User: The target is a phosphoribosyltransferase domain-containing protein from Pseudomonadota: MITHLVNNCIRNARRFFAPACVLCGDPTDTGQDLCTPCDAALPRLASACPRCANPLDATHAALCGACQQSPPAFAVTRAVFRYEHPVDSLVHGLKYHGRLDLARVLGNLCAAELARPDASAIDVLVPVPLDRARLRWRGYNQSLELARPIAKRLGLPLDAFGVTRVRATRPQTELSRAERRKNVRRAFAVKGDYSGRNVAIVDDVMTSGATADALAAALHQAGAKRVEVWVVARA
The starting nanobody, numbered sequentially, is: QVQLQESGGGLVQPGGSLRLSCAASGTIFRLSFMGWYRQAPGKERELVASIRPDGDTDYAESVEGRFTISRDNVKNTLYLQMNSLKPEDTAMYYCRDINSGSWGQGTQVTVSS

Modelled complex:
Amino acid sequence: MITHLVNNCIRNARRFFAPACVLCGDPTDTGQDLCTPCDAALPRLASACPRCANPLDATHAALCGACQQSPPAFAVTRAVFRYEHPVDSLVHGLKYHGRLDLARVLGNLCAAELARPDASAIDVLVPVPLDRARLRWRGYNQSLELARPIAKRLGLPLDAFGVTRVRATRPQTELSRAERRKNVRRAFAVKGDYSGRNVAIVDDVMTSGATADALAAALHQAGAKRVEVWVVARA
Amino acid sequence: QVQLQESGGGLVQPGGSLRLSCAASGTIFRLSFMGWYRQAPGKERELVASIRPDGDTDYAESVEGRFTISRDNVKNTLYLQMNSLKPEDTAMYYCRDINSGSWGQGTQVTVSS
């Protein structure tokens, strides 16, 4: 009796640990962190600039005005979601509330969309480095934590330390908009070897693309063959 | 596809000057992120200088103040003015269209005493 109950308890423990949906709290019968209705409601990106993933109204595969005027250093951006509810709340929880479980949730959702074969194979993932002060204060880099489940699911190498953010010498509040752009463009130093590699930069949200452009430029200058950008959301 | 042809290399004495040129075709040059790289014997290829479409430049520390990268968007030509040349500048110099990843064939620069 008691031995049988203990063995049944072990088998049933897997059922009791089934994840609840991170958005609505309902149990997921699929064993995933997001129930089917909440997943279906996520604001997936549709028509977008092929280079920076800026949302476009047109059905033609044309670059947005910004990319035509000043092309960024990265070849393409693969963004899964628009930066809207509820994705913005999930990203906020990851960034500011220590919700590291959300990195697995968001990373797995992104990996499913990024698993599409294409003409280019990615050799290595590089998370956007967080500056040293924010890393000390926050305790983790959200882009690295997002990249971990993506790398695991896609079977890709992850280089967490091959790139660093260069320390700023002046407070950002003292800089003009143009000076801030130049500081962003010089924000990264490459320590790793990316010669001839196809690199995917991983970040949580792309806004203007300036950070991704600066990192892509640094990687290319270090000899990378191709640089793509993979983000959870495009704002 | 993108084609890049370097010229202007040669033999020069220390302290001398050379100007490298790179003629580009098969791309919209005025929109290209361009760079000069070099590879000395037994060493890895390294960036020397780069120039963005908007004219913003970046230089390796070892050449800053001595080398000047520039572009002529009418002639679709990238330049590297190399002044105060040193023996350690001896290398094969390559033009690169950074966005496409395309390389030229290279031009040799030799600085000998």
């Amino acid at each position: 009796m008691i031995t049988h109950l203990v063995n049944n308890c072990i088998r049933n423990a897997r059922r009791f640990f089934a994840p609840a949906c991170v958005l609505c709290g309902d149990p997921t019968d699929t064993g995933q962190d997001l129930c089917t209705p909440c997943d279906a409601a996520l604001p997936r990106l549709a028509s977008a600039c092929p280079r920076c993933a800026n949302p476009l109204d047109a059905t033609h595969a044309a670059l947005c005005g910004a990319c035509q005027q000043s092309p960024p250093a990265f070849a393409v951006t693969r963004a899964v979601f628009r930066y809207e509810h509820p994705v913005d709340s999930l990203v906020h929880g990851l960034k500011y509330h220590g919700r590291l479980d959300l990195a697995r949730v968001l990373g797995n959702l992104c990996a499913a969309e990024l698993a599409r074969p294409d003409a280019s194979a990615i050799d290595v993932l590089v998370p956007v480095p967080l500056d040293r002060a924010r890393l000390r204060w926050r305790g983790y880099n959200q882009s690295l934590e997002l990249a971990r489940p993506i790398a695991k699911r896609l079977g890709l190498p992850l280089d967490a330390f091959g790139v660093t953010r260069v320390r700023a010498t002046r407070p950002q509040t003292e800089l003009s908009r143009a000076e801030r752009r130049k500081n962003v463009r010089r924000a990264f130093a490459v320590k790793g070897d990316y010669s001839g590699r196809n690199v995917a930069i991983v970040d949580d949200v792309m806004t203007s693309g300036a950070t991704a452009d600066a990192l892509a430029a640094a990687l290319h200058q270090a000899g990378a063959k191709r640089v793509e950008v993979w983000v959870v959301a495009r704002a | 596809q993108v084609q890049l042809q370097e010229s202007g290399g040669g033999l020069v004495q220390p302290g001398g000057s050379l100007r490298l040129s790179c003629a580009a075709s098969g791309t919209i040059f005025r929109l290209s992120f361009m760079g000069w790289y070099r590879q000395a014997p037994g060493k890895e290829r390294e960036l020397v200088a780069s120039i963005r479409p908007d004219g913003d430049t970046d230089y390796a520390e070892s050449v800053e103040g001595r080398f000047t990268i520039s572009r002529d968007n009418v002639k679709n030509t990238l330049y590297l003015q190399m002044n105060s040349l040193k023996p350690e500048d001896t290398a094969m110099y390559y033009c690169r269209d950074i966005n496409s990843g395309s390389w030229g064939q290279g031009t040799q620069v030799t600085v000998s005493s």
How does it sit?

Advisor: All structures and binding outcomes here are computed, not measured. The binder's CDR1 rests on target Pro71, Ala73 and Ala217. CDR2 forms salt bridges with the target's helical Arg185 and Asp213, while CDR3 and the framework gather around target His220 and Gln221.

User: What is the net effect of the binder substitutions Asp54→Asn and Asp56→Gly?

Advisor: A predicted loss in binding. Both CDR2 aspartates pair with target Arg185, and the mutant has no reliable placement. Removing their negative charges probably costs that attraction.

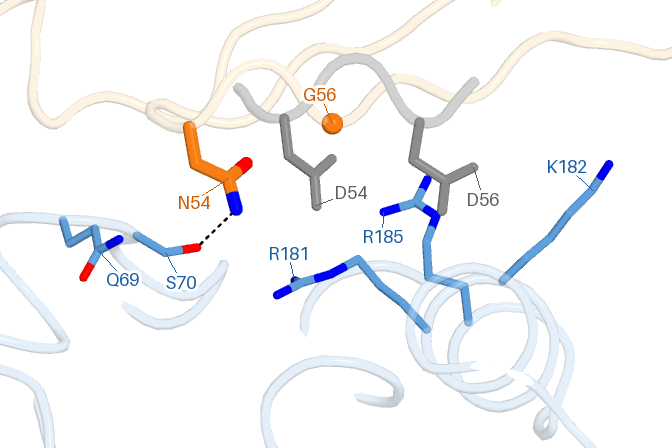
Asp54→Asn and Asp56→Gly near target Lys182 and Arg185, with old side chains gray, new ones orange and target residues blue. Each close-up shows one of several predicted models, with close polar atoms joined by dashes; only those that persist from model to model count as bonds in the text.

User: If the running best acquires Phe33→His, which way would binding move?

Advisor: Downward, the prediction says. This CDR1 phenylalanine lies against target Ala73 and Ala217. The mutant's position is uncertain, but polar histidine may suit those methyl groups less.

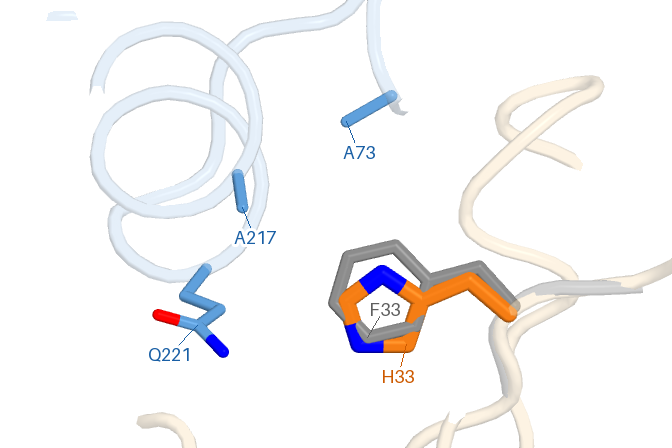
Phe33→His, overlaid on the earlier pose, near target Ala73 and Ala217.

User: Tighter or looser after Asp58→Tyr and Gly101→Ser?

Advisor: Looser, as modelled. Asp58 in CDR2 only grazes target Gln221, and Gly101 in CDR3 just brushes target Lys225. Such faint contacts don't explain the loss, and the mutant yields no dependable structure.

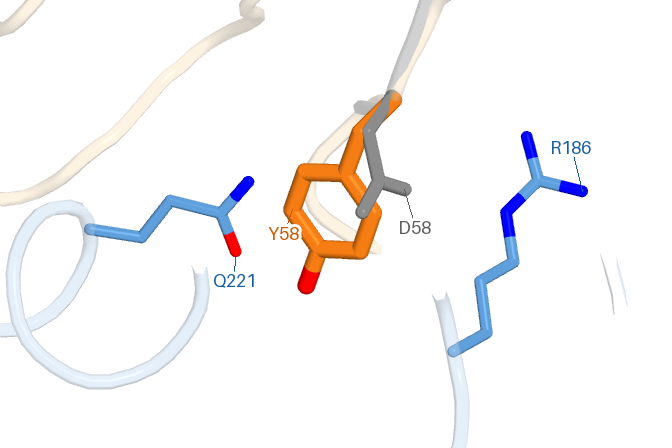
Asp58→Tyr near target Arg186 and Gln221.

User: Would Asp56→Val tighten or loosen the grip?

Advisor: It is expected to loosen it. The pose is unclear, but valine cannot replace the salt bridge to target Arg185, which suggests this charge matters even with Asp54 present.

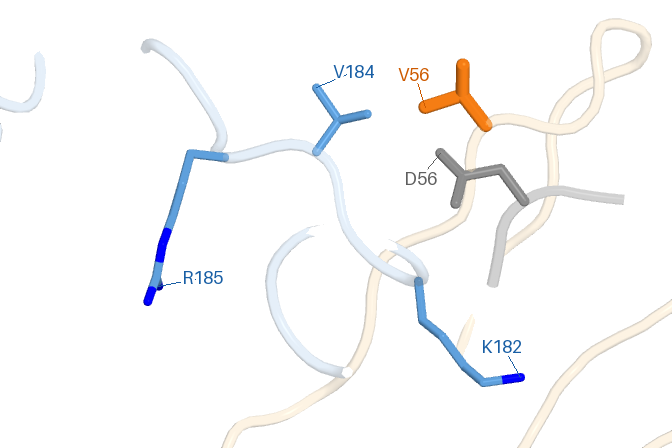
Asp56→Val near target Lys182 and Arg185.

User: What is the net effect of Leu31→Tyr and Ser50→Asn?

Advisor: A computed loss, with no trustworthy pose. Leu31 in CDR1 leans on target Pro71, and Ser50 in CDR2 hydrogen-bonds to target Gln221. Either larger replacement could crowd its partner.

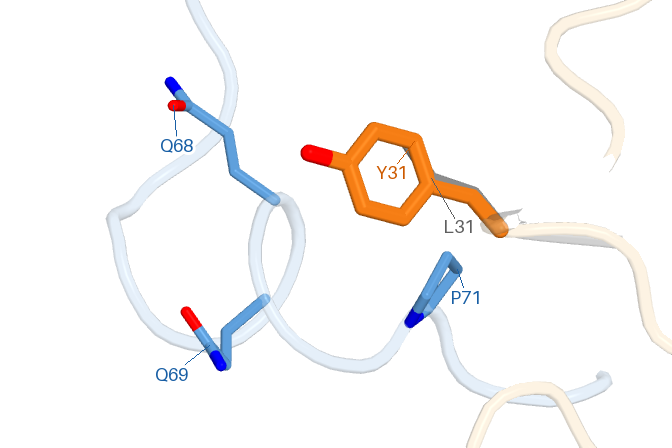
Leu31→Tyr, overlaid on the earlier pose, near target Gln69 and Pro71.

User: With Met34→Leu and Ile98→His, where would binding go?

Advisor: Down, by prediction, and the placement is doubtful. Met34 in CDR1 has no lasting target contact, whereas Ile98 in CDR3 presses against target His220. That spot may prefer a nonpolar partner, though either substitution could be responsible.

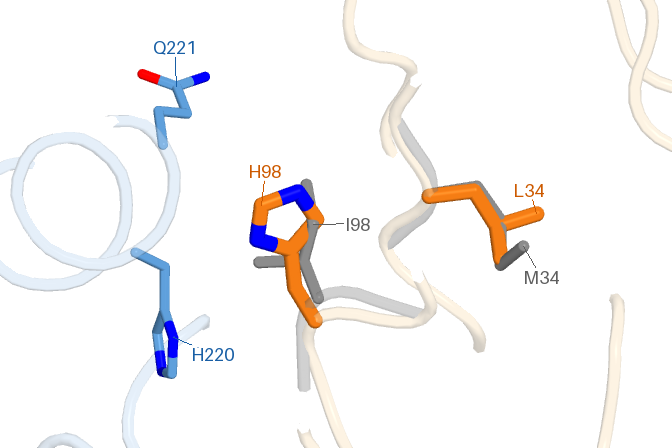
Ile98→His and Met34→Leu, overlaid on the earlier pose, with target His220 and Gln221.

User: Tighter or looser after Leu31→Tyr and Arg52→Asn?

Advisor: Predicted looser, without a settled pose. Besides changing the contact with target Pro71, this removes a CDR2 arginine that bridges to target Asp213 and lies against target Arg185 despite their like charges. Short, neutral asparagine probably does neither job, but the substitutions' effects can't be separated.

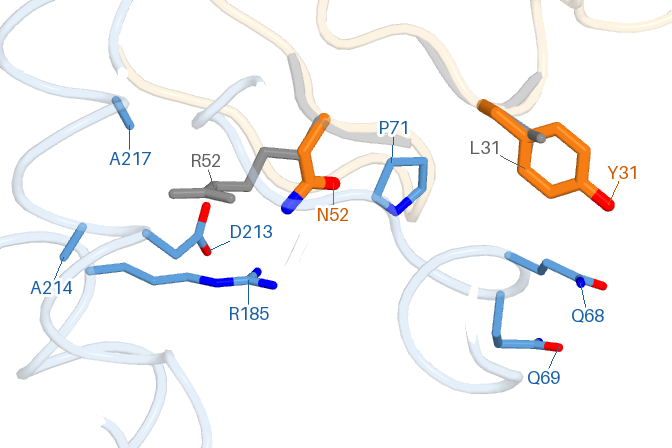
Leu31→Tyr and Arg52→Asn, overlaid on the earlier pose, near target Pro71, Arg185 and Asp213.

User: Would Arg96→Thr tighten or loosen the hold?

Advisor: Loosen it, according to the model. Arg96 in CDR3 hydrogen-bonds to the backbone of target His220 and Ala224, where a helix ends. The mutant cannot be placed with confidence, but threonine is probably too short to reach.

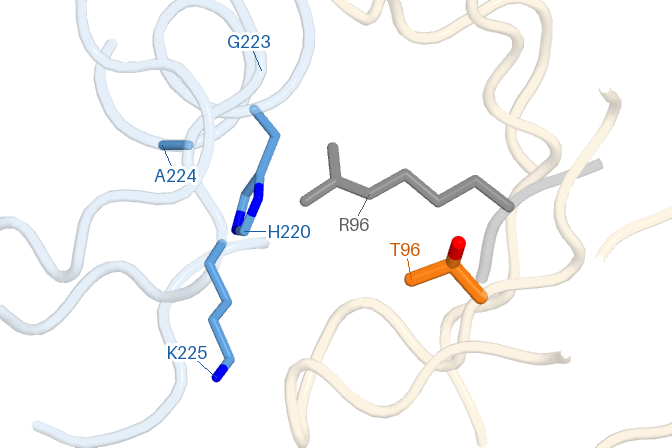
Arg96→Thr near target His220, Gly223 and Ala224.

User: What is the net effect of Arg52→Asp and Asn99→Asp?

Advisor: A modelled loss, with uncertain geometry. Asp52 could repel target Asp213. In CDR3, Asn99 hydrogen-bonds to the backbone of target Pro72, and aspartate lacks its donor group. Either could hurt.

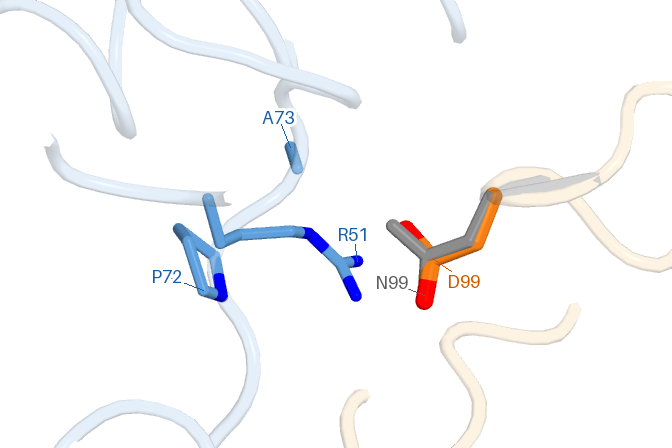
Asn99→Asp, overlaid on the earlier pose, near target Arg51, Pro72 and Ala73.

User: Suppose the running best takes Arg52→Lys. Which way does binding move?

Advisor: Downward, in the prediction, with no firm pose. Lysine keeps the charge that suits target Asp213, so arginine's flat guanidinium group may also matter, perhaps by stacking against target Arg185.

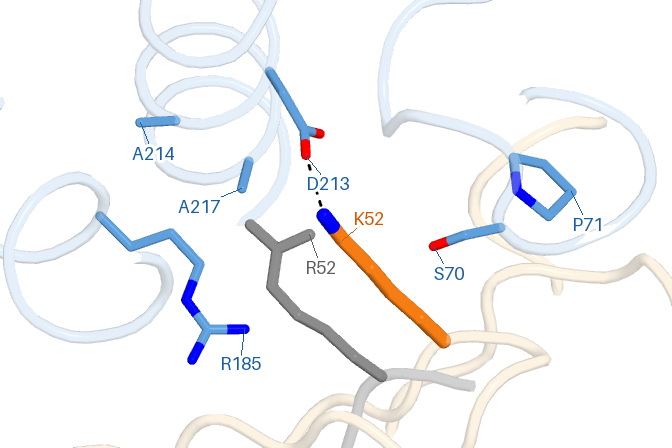
Arg52→Lys near target Arg185 and Asp213.

User: Tighter or looser after Arg52→Glu and Asn99→Leu?

Advisor: Looser is the forecast, and the arrangement is unresolved. Glutamate might attract target Arg185 but repel target Asp213, while leucine's side chain cannot hydrogen-bond to target Pro72. Neither can be blamed alone.

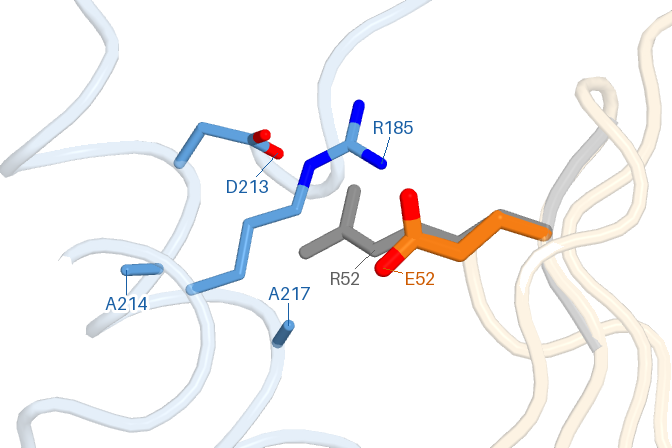
Arg52→Glu, overlaid on the earlier pose, near target Arg185 and Asp213.

User: Would Arg52→His tighten or loosen the grip?

Advisor: It is predicted to loosen it, leaving no convincing pose. Histidine is flat but shorter and mostly neutral, so it probably cannot sustain the bridge to target Asp213.

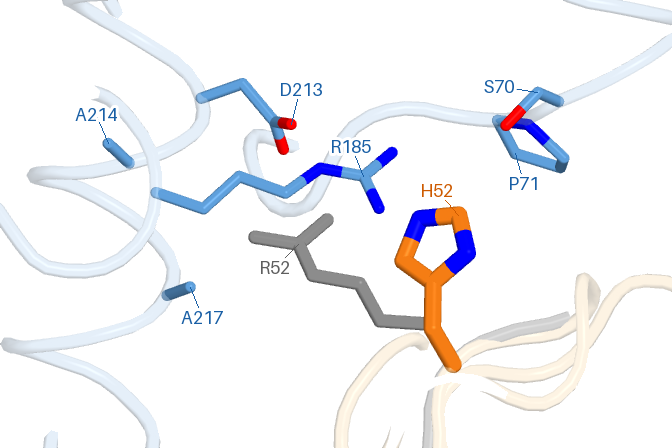
Arg52→His, overlaid on the earlier pose, near target Arg185 and Asp213.

User: What is the net effect of Arg30→Gly and Ile98→Leu?

Advisor: A predicted gain, making this mutant the running best. Position 30 in CDR1 makes no steady target contact before or after. Leu98 keeps isoleucine's packing against target His220, adds target Gln221, and hydrogen-bonds to His220 through its own backbone. Leucine's different branching may fit this helix better, though Gly30 could contribute indirectly.

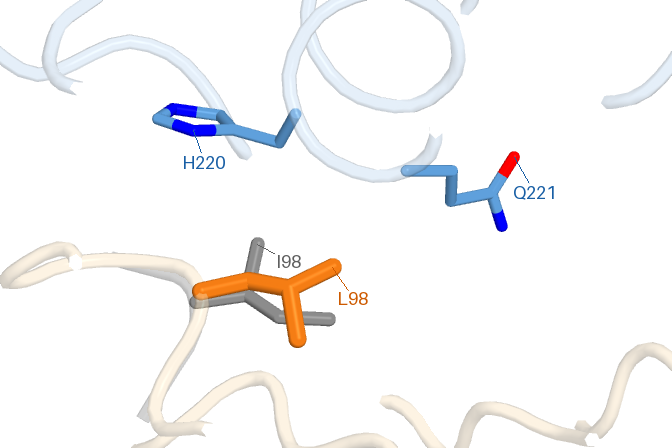
Ile98→Leu near target His220 and Gln221.

User: If that new running best acquires Leu31→Gln, where does binding go?

Advisor: Sharply downward, as computed, with no credible placement. Polar glutamine replaces leucine against the nonpolar ring of target Pro71. Together with the tyrosine mutants, this suggests the spot favors a moderately sized hydrophobic side chain.

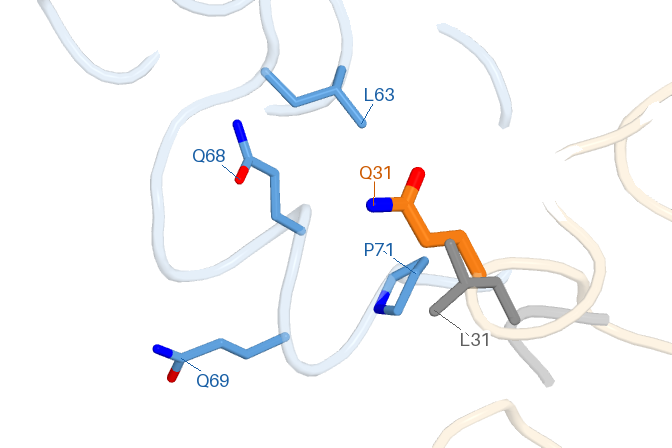
Leu31→Gln near target Gln68, Gln69 and Pro71.

User: Tighter or looser after Asn99→Phe?

Advisor: Much tighter, by prediction, and this becomes the running best. In the preceding design, Asn99 only skims target Arg51, Pro72, Ala73, His220 and Lys225. Phenylalanine settles against Ala73 and His220, its broad ring plausibly filling the space between them. Binder Arg96 gains a hydrogen bond to the backbone of target Gly223, although binder Phe33 leaves Ala73 and framework Tyr37 loses its bond to the His220 backbone.

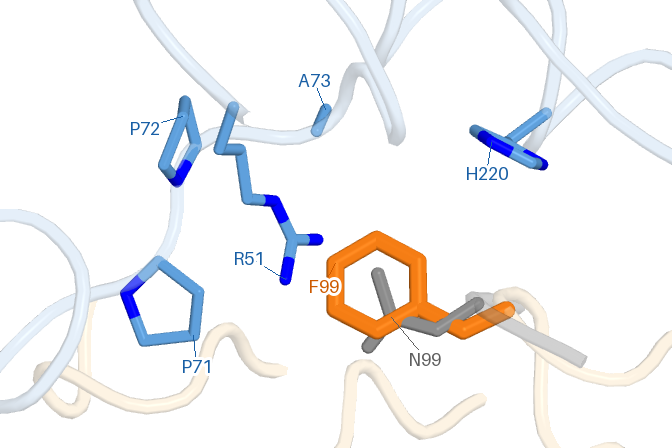
Asn99→Phe near target Pro72, Ala73 and His220.

User: On this running best, would Arg52→Lys tighten or loosen the grip?

Advisor: Loosen it greatly, the model indicates. Lysine keeps the bridge to target Asp213 but no longer lies against target Arg185. Binder Asp54 and Asp56 lose their bridges to target Arg185 and Arg186 respectively, and binder Phe33 slips off target Gln221. New backbone hydrogen bonds from binder Asp54 and Thr57 evidently don't compensate. Arginine's shape may hold this network together.

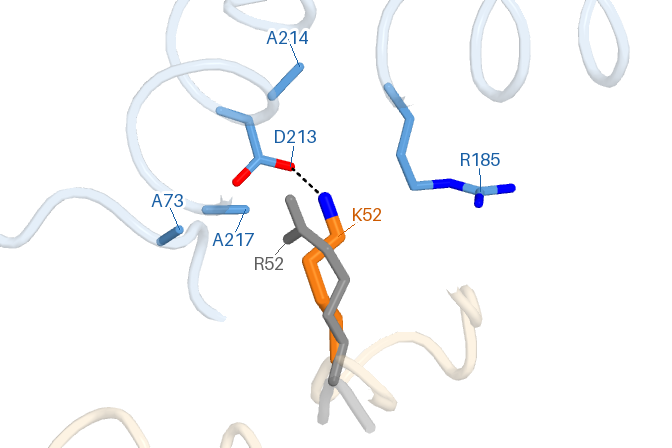
Arg52→Lys near target Arg185, Asp213 and Ala217.

User: What is the net effect of Asp56→Ile?

Advisor: An expected loss in binding. In the running best, Asp56 bridges to target Lys182, Arg185 and Arg186; isoleucine retains only the packing against Arg185. Binder Arg52 and Asp54 also lose their contacts with Arg185, and binder Thr57 its bond to Arg186. Binder Glu64 gains a bridge to Arg186, and Asp54 a hydrogen bond to target Ser70, but this positive patch still seems to need an acid at 56.

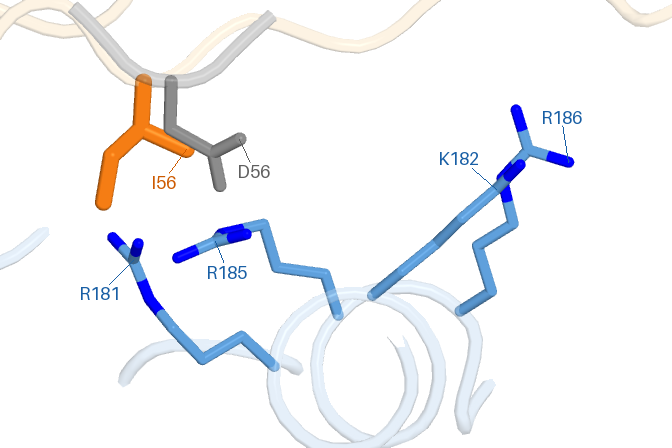
Asp56→Ile near target Lys182, Arg185 and Arg186.

User: Which design is best overall?

Advisor: The one carrying Arg30→Gly, Ile98→Leu and Asn99→Phe. It is predicted to bind far better than the start, with moderate confidence in its interface. Its sequence is: QVQLQESGGGLVQPGGSLRLSCAASGTIFGLSFMGWYRQAPGKERELVASIRPDGDTDYAESVEGRFTISRDNVKNTLYLQMNSLKPEDTAMYYCRDLFSGSWGQGTQVTVSS

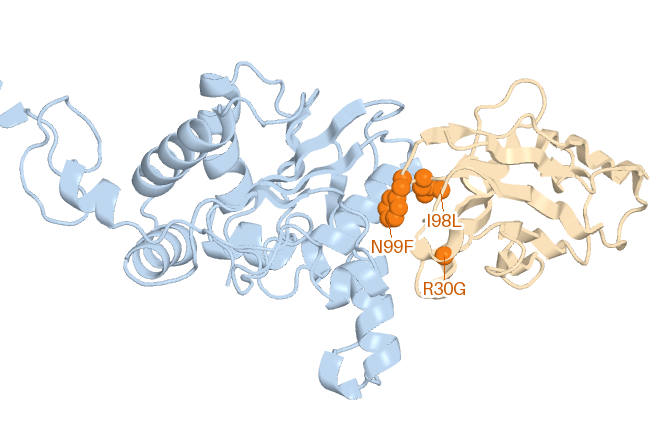
The final complex, with the target pale blue, the binder pale orange and side chains that differ from the start as orange spheres.

User: What does this target want from a binder?

Advisor: The predictions favor nonpolar packing alongside a precise charge network. Binder Leu31 and Pro53 cover target Pro71, while Phe33, Leu98 and Phe99 cover target Ala73, Ala217, His220 and Gln221, with the aromatic ring at 99 giving the clearest gain. Binder Arg96 supplies long reach to the target backbone at His220, Gly223 and Ala224, and Tyr37, Leu47 and Ser50 surround target Gln221.

In CDR2, they favor arginine specifically at 52, between target Asp213 and Arg185, and an acid at 56 facing target Lys182, Arg185 and Arg186. Binder Asp54 and Asp58 add salt bridges, though neither is tested alone. The predictions argue against polar replacements at 31 or 33, shortening Arg96, neutralizing Asp56, and replacing Arg52, even with lysine.